Student: The target is the bacterial signal transduction protein TRAP: MYIVTNRIKMKKGFAEKFAPMFTKGGALQEMKGFIKVETWNIQDIEDNDELHVNMWWETLEDFEVWKNSDAFKQAHNRGDSSKDQGESPMLGSEIVVAKVETTTE

The starting nanobody, numbered sequentially along its chain, is: QVQLVQSGGGLVQAGGSLRLSCAASVRVSGLLLVGWYRQAPGKQRELVADIDSDGGTDYADSGKGRFTISRDNAKNTVYLQMNRLKPEDTAVYYCHAFWFRGILYEAWGQGTQVTVSS

Here is the predicted structure of the unmutated complex.
Amino acid sequence: MYIVTNRIKMKKGFAEKFAPMFTKGGALQEMKGFIKVETWNIQDIEDNDELHVNMWWETLEDFEVWKNSDAFKQAHNRGDSSKDQGESPMLGSEIVVAKVETTTE
Amino acid sequence: QVQLVQSGGGLVQAGGSLRLSCAASVRVSGLLLVGWYRQAPGKQRELVADIDSDGGTDYADSGKGRFTISRDNAKNTVYLQMNRLKPEDTAVYYCHAFWFRGILYEAWGQGTQVTVSS
């Protein structure tokens, strides 16, 4: 069992606003090997917000299938015009992958 | 890739109305958040309004009570209705979207000029 965490740094005030968006039901919850998703609003940070989106997967291969899936196949994709021309509420992000070695309940 | 194509905008007298449109290359119900930002000359780009995948809306104070964001899933389009426009609303307006697939992605529309004359 693996945890794939997206650590998202945001402008102050945005972690609480964005957290619900990641735990809404949908296609992710129906993927093979998906276990759960949970968001962590990281506390005691002075200058910004930080939201961790934690996904539990049975295998990393199952995560990669979801990551690479064509979830937007039904819509036209006409190339990328997303050159950043302004300020986003997102300040940066990183992915951390961990294998769950032991658990107690 | 998600593309956002904007339309609407233009010149309007103070007190008038405009509706901005943002058409997405994907189903807008699959986007986590779609919103409008604006940038006046010499200023930072600022949030105006956004709408989440459940239809929940949020408004910046500058347009609250005058601006309405809405979504048409059948047309894959998000609208910003702007009423009682003021010269201070003059800016380039940008559509913006977030979506999540392994990481958080974002895209911007090309920008639409709104000019409010007094």

Structures and outcomes here all come from prediction, not measurement.

The first mutant changes binder Phe98 to Leu and Gly102 to Glu in CDR3. Phe98 rests on target Phe18, Pro89 and Met90, and Gly102's backbone hydrogen-bonds to target Asn6. What happens?

Tutor: It ranks lower, so the start remains our reference. Glu102 keeps the bond and reaches target Lys67 and Ile95, but Leu98 loses Pro89, perhaps because it covers less surface than a ring.

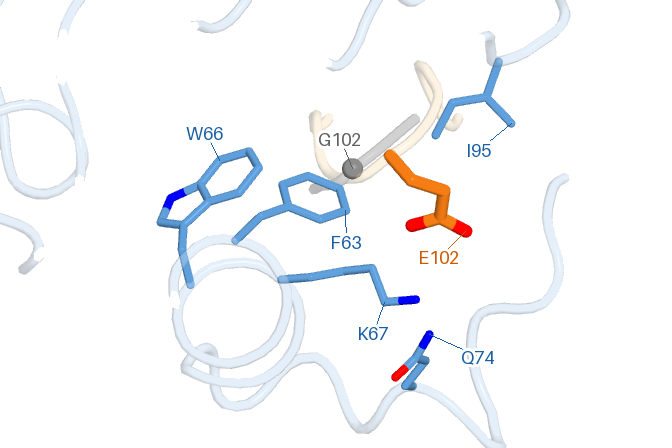
Gly102 to Glu near target Lys67 and Ile95, with the old side chain gray, the new one orange and target residues blue. Here and below, any dashes link polar atoms that lie close in one sampled model; some don't hold up in repeat predictions, and the text doesn't count them.

Student: What about Leu32 to Ile in CDR1 and Leu104 to Phe in CDR3? Leu32 touches target Met21 and Phe22; Leu104 touches target Ile8, Phe22 and Met90.

Tutor: The pair scores below the reference. Those contacts persist and Phe104 adds target Asn6, while binder Tyr37 leaves target Pro89. No clear cause emerges.

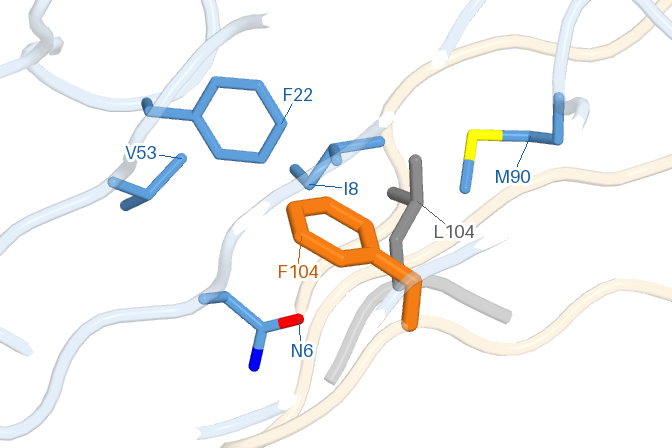
Leu104 to Phe among target Asn6, Ile8, Phe22 and Met90.

Student: And Phe100 to Arg with Leu104 to Ile? Phe100 sits among target Asn6, Phe22, Val53, Met55 and Trp66.

Tutor: That mutant is far less likely to bind, by the model, and has no reliable placement. Burying a charge in this largely hydrophobic pocket is plausibly costly.

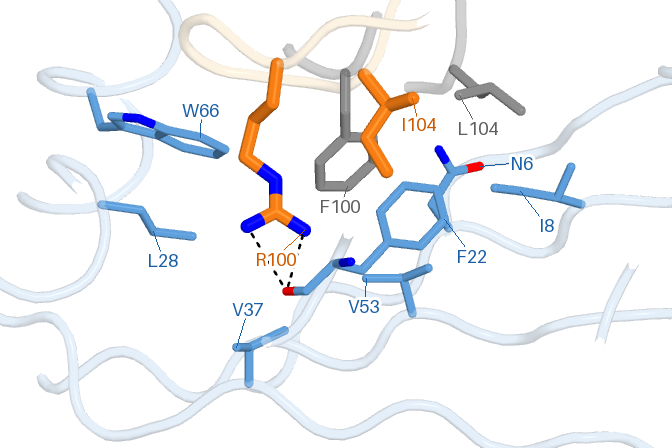
Phe100 to Arg and Leu104 to Ile, with target Ile8, Phe22 and Trp66.

Student: Next are Gly102 to Arg and Ala107 to Phe. The glycine bonds to target Asn6, while the alanine has no lasting contact.

Tutor: They are computed to be very unfavorable. The complex is too uncertain for contacts to explain why.

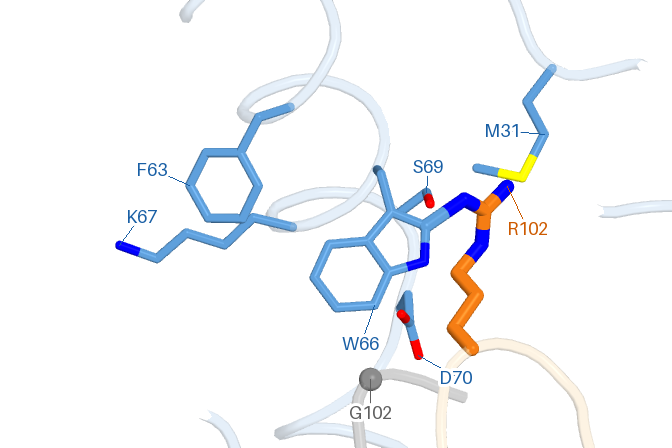
Gly102 to Arg, with target Trp66, Lys67 and Asp70.

Student: How about Gly30 to Phe and Asp52 to Lys? Gly30 grazes target Phe72, and Asp52, in CDR2, forms a salt bridge with target Lys24.

Tutor: This ranks lower, without a dependable binding arrangement. Lysine facing lysine may turn attraction into repulsion, though the added ring could also matter.

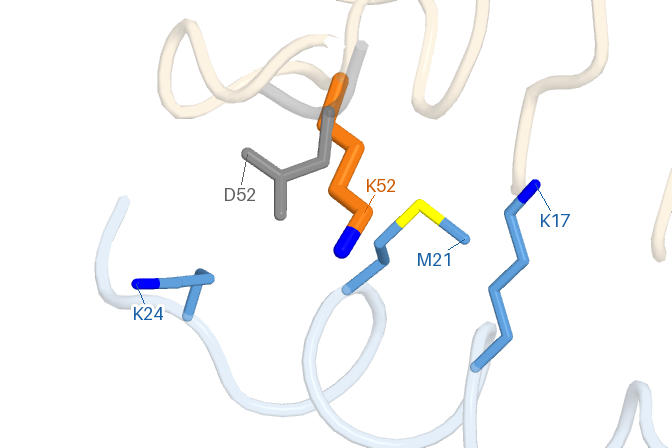
Asp52 to Lys, with target Lys17, Met21 and Lys24.

Student: Take Arg101 to Tyr with Gly102 to Tyr. Arg101 lies against target Lys67 and Asp70.

Tutor: The combination is predicted to be harmful. Tyr101 hydrogen-bonds to target Ser69 and the backbone of Trp66 and Asp70. Tyr102 meets target Phe63, Trp66 and Lys67 but gives up the Asn6 bond, a loss that may outweigh these gains.

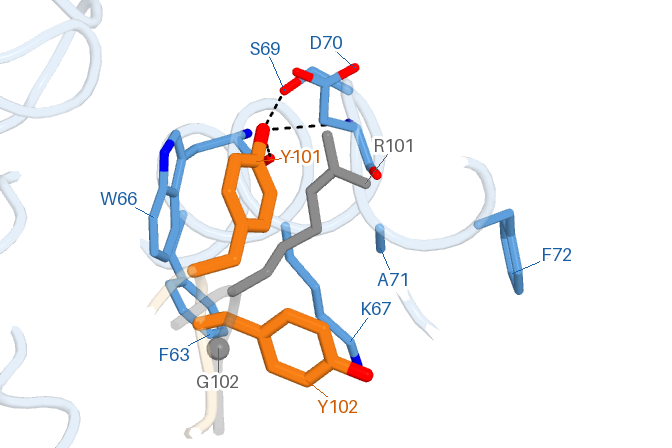
Arg101 to Tyr and Gly102 to Tyr beside target Phe63, Trp66 and Asp70.

Student: What of Phe100 to Trp and Tyr105 to Arg? Phe100 occupies the hydrophobic pocket, and Tyr105 has no consistent partner.

Tutor: This scores above the start and becomes the reference, with both mutations carried forward. The binder shifts: Trp100 gains target Leu28 and loses Asn6, while Arg105 brushes target Phe72 and Gln74. Fuller pocket packing might help, but neither mutation is isolated.

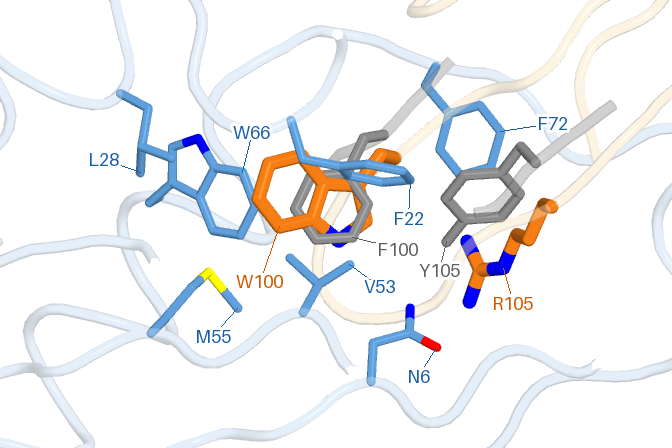
Phe100 to Trp and Tyr105 to Arg, with target Phe22, Leu28, Trp66 and Phe72.

Student: From there, consider Trp99 to Tyr and Ile103 to Thr. Trp99 contacts target Phe72, and Ile103 now lies along target Ser93 and Glu94.

Tutor: The mutant ranks lower. Tyr99 keeps Phe72, Thr103 moves to target Ile95, and binder Arg101 loses its salt bridge to target Asp70. Smaller side chains may support the loop less well.

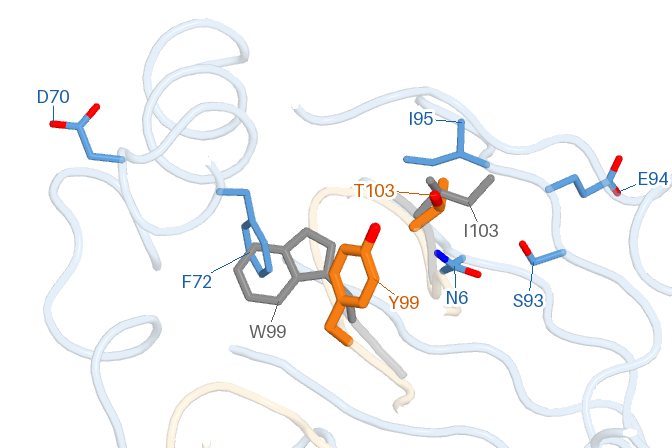
Ile103 to Thr and Trp99 to Tyr, with target Phe72, Ser93 and Ile95.

Student: And Arg101 to Asp with Leu104 to Ala? Besides that bridge, Arg101 touches target Trp66 and Lys67; Leu104 still meets target Ile8, Phe22 and Met90.

Tutor: It scores far below the reference. In a shifted complex, Asp101 touches only target Lys73, and Ala104 loses Phe22 but bonds through its backbone to target Asn6. An acid probably suits the neighborhood of Asp70 poorly.

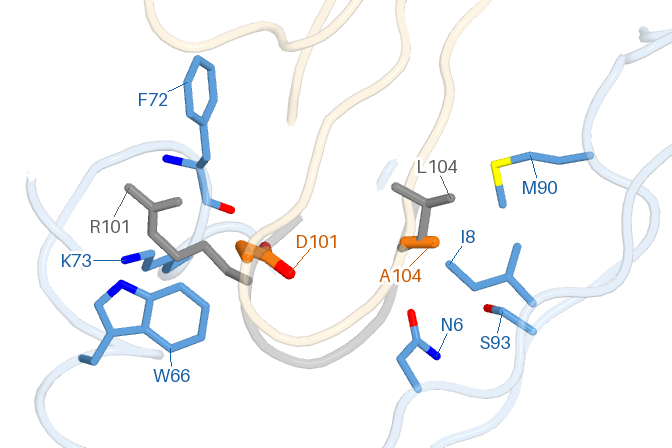
Leu104 to Ala and Arg101 to Asp, with target Asn6, Ile8 and Lys73.

Student: What about Gly30 to Met and Phe98 to Leu? Gly30 has no stable contact here, while Phe98 spans target Phe18, Pro89 and Met90.

Tutor: Binding is less likely, by the model. The binder moves, Met30 reaches target Asp70, and Leu98 retains only Met90. Again, leucine seems too small for this patch.

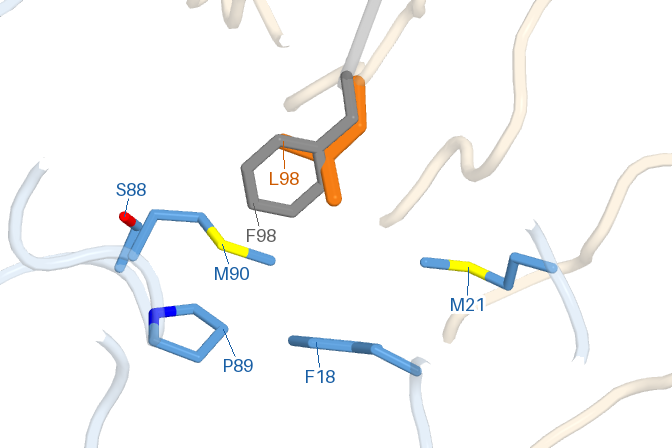
Phe98 to Leu near target Phe18, Pro89 and Met90.

Student: Then Leu32 to Ile and Asp54 to Arg? Leu32 touches target Met21 and Phe22, and Asp54 lies against target Lys24.

Tutor: These are computed to be unfavorable. Ile32 keeps its partners, while Arg54 brings positive charge close to Lys24, suggesting repulsion.

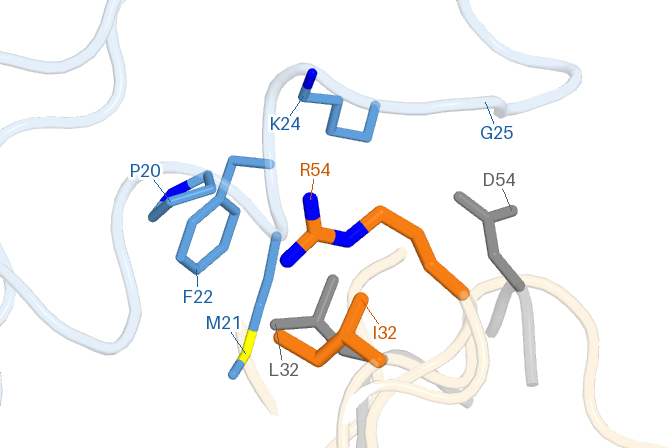
Leu32 to Ile and Asp54 to Arg beside target Met21, Phe22 and Lys24.

Student: How do Leu33 to Tyr and Leu104 to Val fare? Leu33 covers target Phe18 and Met21, and Leu104 the patch around target Ile8.

Tutor: They probably rank lower. Both positions keep their partners, and binder Glu106 loses target Met90, so the contacts explain little.

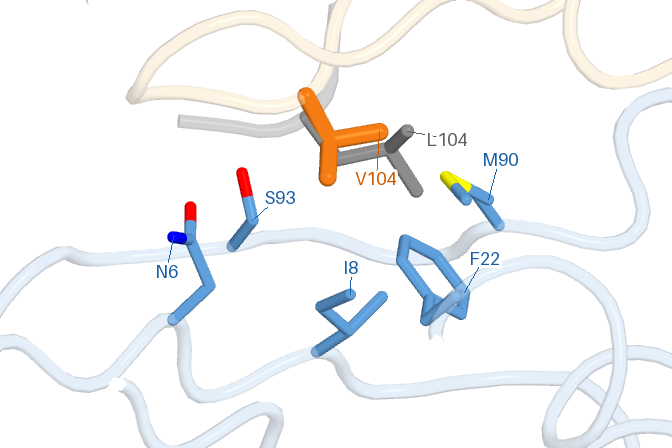
Leu104 to Val among target Ile8, Phe22 and Met90.

Student: And Arg101 to Trp with Arg105 to Ile? Arg101 pairs with target Asp70, and Arg105 skims target Phe72 and Gln74.

Tutor: That is predicted to be very harmful. Trp101 meets target Trp66, Ala71 and Phe72, and Ile105 target Ala75. The binder shifts, and its Trp100 loses Trp66. Disturbed pocket packing and lost positive charge could both contribute.

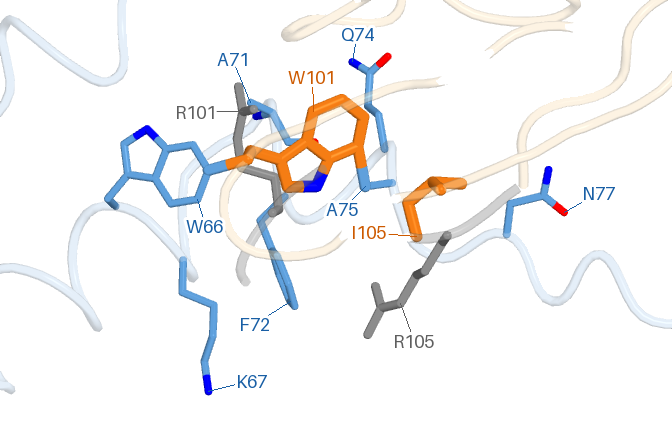
Arg101 to Trp and Arg105 to Ile, with target Trp66, Phe72 and Ala75.

Student: Consider Asp58 to Glu and Leu104 to Ala. Asp58 forms a salt bridge with target Lys17, and Leu104 touches target Ile8, Phe22 and Met90.

Tutor: It scores about level, and the reference stays. Glu58 preserves the bridge. Ala104 keeps Ile8 and makes backbone hydrogen bonds to target Asn6 and Ser93, perhaps offsetting lost packing. This points toward Asp101 in the earlier alanine mutant, although binder Arg101 loses its Asp70 bridge here without evident cost.

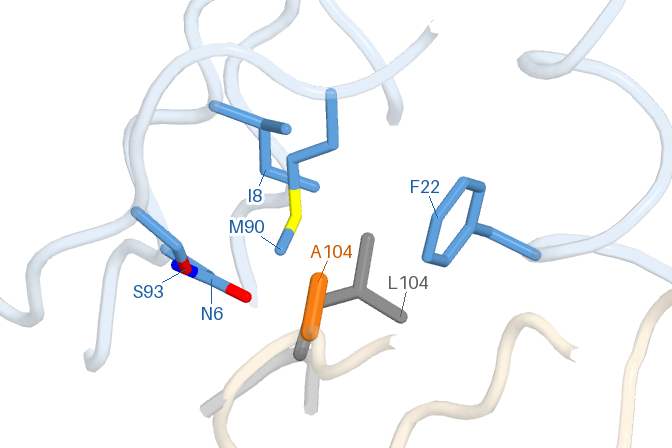
Leu104 to Ala near target Asn6, Ile8 and Ser93.

Student: What about Phe98 to Ile and Trp100 to Phe? Phe98 spans target Phe18, Pro89 and Met90, and Trp100 fills the pocket.

Tutor: This ranks far lower. The binder repositions, Ile98 loses Pro89, and Phe100 trades target Leu28 for Asn6. Every replacement at 98 has lost Pro89, which suggests the ring matters.

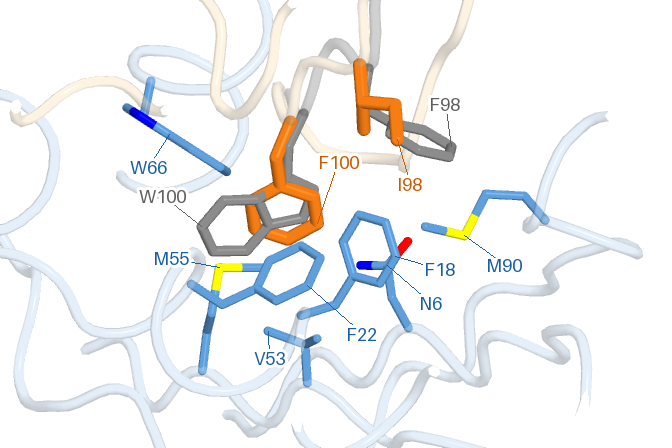
Trp100 to Phe and Phe98 to Ile, with target Phe18, Phe22, Trp66 and Met90.

Student: And Asp50 to Lys with Ile103 to Thr? Asp50 pairs with target Lys17, and Ile103 touches target Ser93 and Glu94.

Tutor: The model makes this less likely to bind. In the shifted complex, Lys50 has no steady partner, Thr103 makes only faint contact, and binder Asp58 also loses Lys17. Reversing the charge probably disrupts the acidic patch.

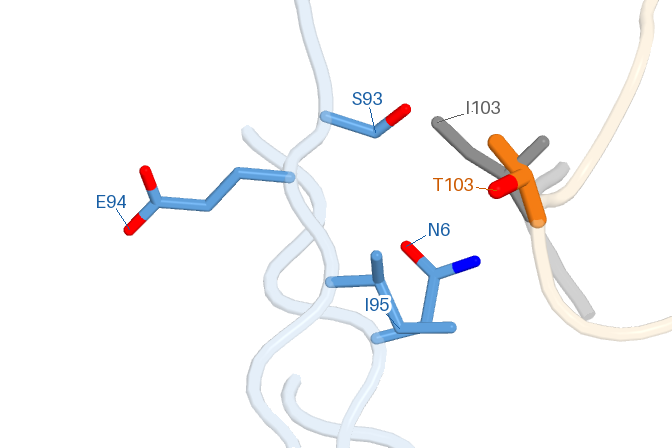
Ile103 to Thr near target Ser93, Glu94 and Ile95.

Student: Take Asp54 to Glu and Arg101 to Asp. Asp54 touches target Lys24, and Arg101 target Trp66, Lys67 and Asp70.

Tutor: Together they are computed to be strongly unfavorable. Glu54 keeps Lys24, but the binder shifts and Asp101 hardly reaches Trp66 and Lys67. The acid at 101 is again the likelier cause.

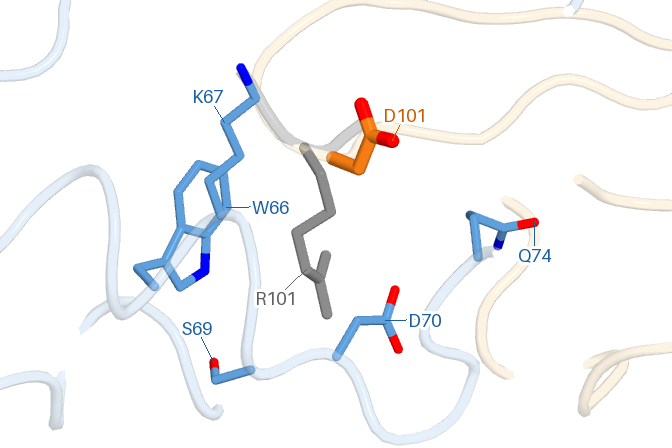
Arg101 to Asp, with target Trp66, Lys67 and Asp70.

Student: What of Trp100 to Phe and Ile103 to Arg? Trp100 is in the pocket, and Ile103 beside target Ser93 and Glu94.

Tutor: This ranks higher and becomes the reference. Phe100 keeps tryptophan's partners, including target Leu28, and Arg103 lies against target Ile95. Arginine's long chain may pack there while its charge stays exposed to water.

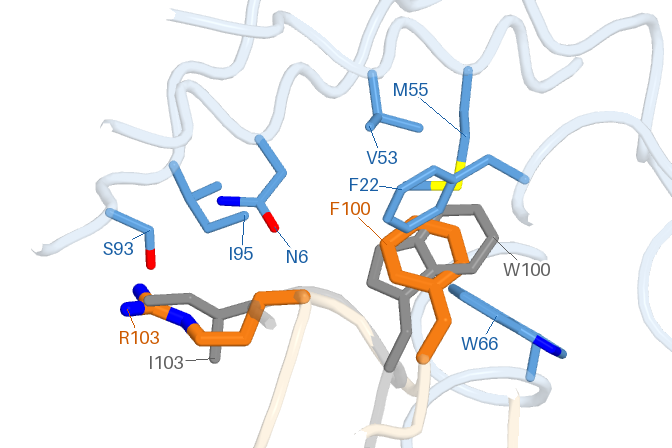
Trp100 to Phe and Ile103 to Arg, with target Phe22, Trp66 and Ile95.

Student: And Leu32 to Phe with Asp58 to Pro? Leu32 now rests on target Phe22, and Asp58 pairs with target Lys17.

Tutor: The mutant scores far below the reference. The binder moves, leaving Phe32 just brushing target Met21, and Pro58 without the bridge. A bulky ring and a rigid, uncharged proline could each spoil the fit.

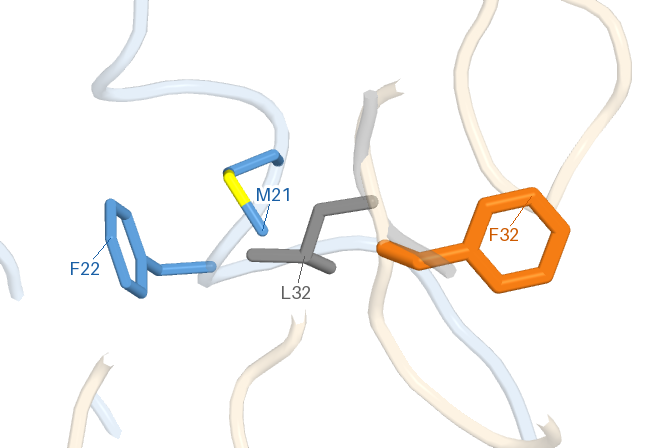
Leu32 to Phe near target Met21 and Phe22.

Student: Which design ranks highest overall?

Tutor: The current reference: QVQLVQSGGGLVQAGGSLRLSCAASVRVSGLLLVGWYRQAPGKQRELVADIDSDGGTDYADSGKGRFTISRDNAKNTVYLQMNRLKPEDTAVYYCHAFWFRGRLREAWGQGTQVTVSS

Position 100 has returned to Phe, so it differs from the start only by Ile103 to Arg and Tyr105 to Arg. It ranks far above the start, with moderate confidence in its predicted interface.

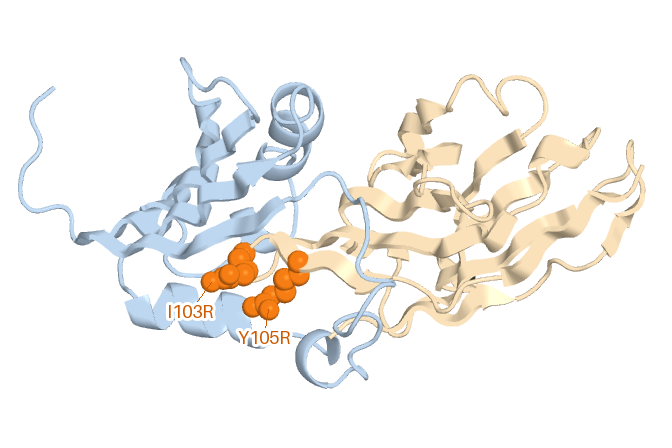
The final complex, with the target pale blue, the binder pale orange and side chains differing from the start as orange spheres.

Student: So what does this target want from a binder?

Tutor: The predictions favor an aromatic CDR3 core: Phe98 against target Phe18, Pro89 and Met90, and Phe or Trp at 100 among target Phe22, Leu28, Val53, Met55 and Trp66. Binder Leu32, Leu33, Trp99 and Leu104 extend the hydrophobic surface, though alanine at 104 can be tolerated.

Around that core, they favor binder acids at 50, 52, 54 and 58 facing target Lys17 and Lys24, Arg101 beside target Trp66 and Lys67, and arginines together at 103 and 105. They disfavor positive charge in the acidic CDR2 patch, arginine at 100, aspartate at 101, loss of the ring at 98, and large replacements for Gly102. Because the mutations come in pairs, these preferences for single positions remain inferences.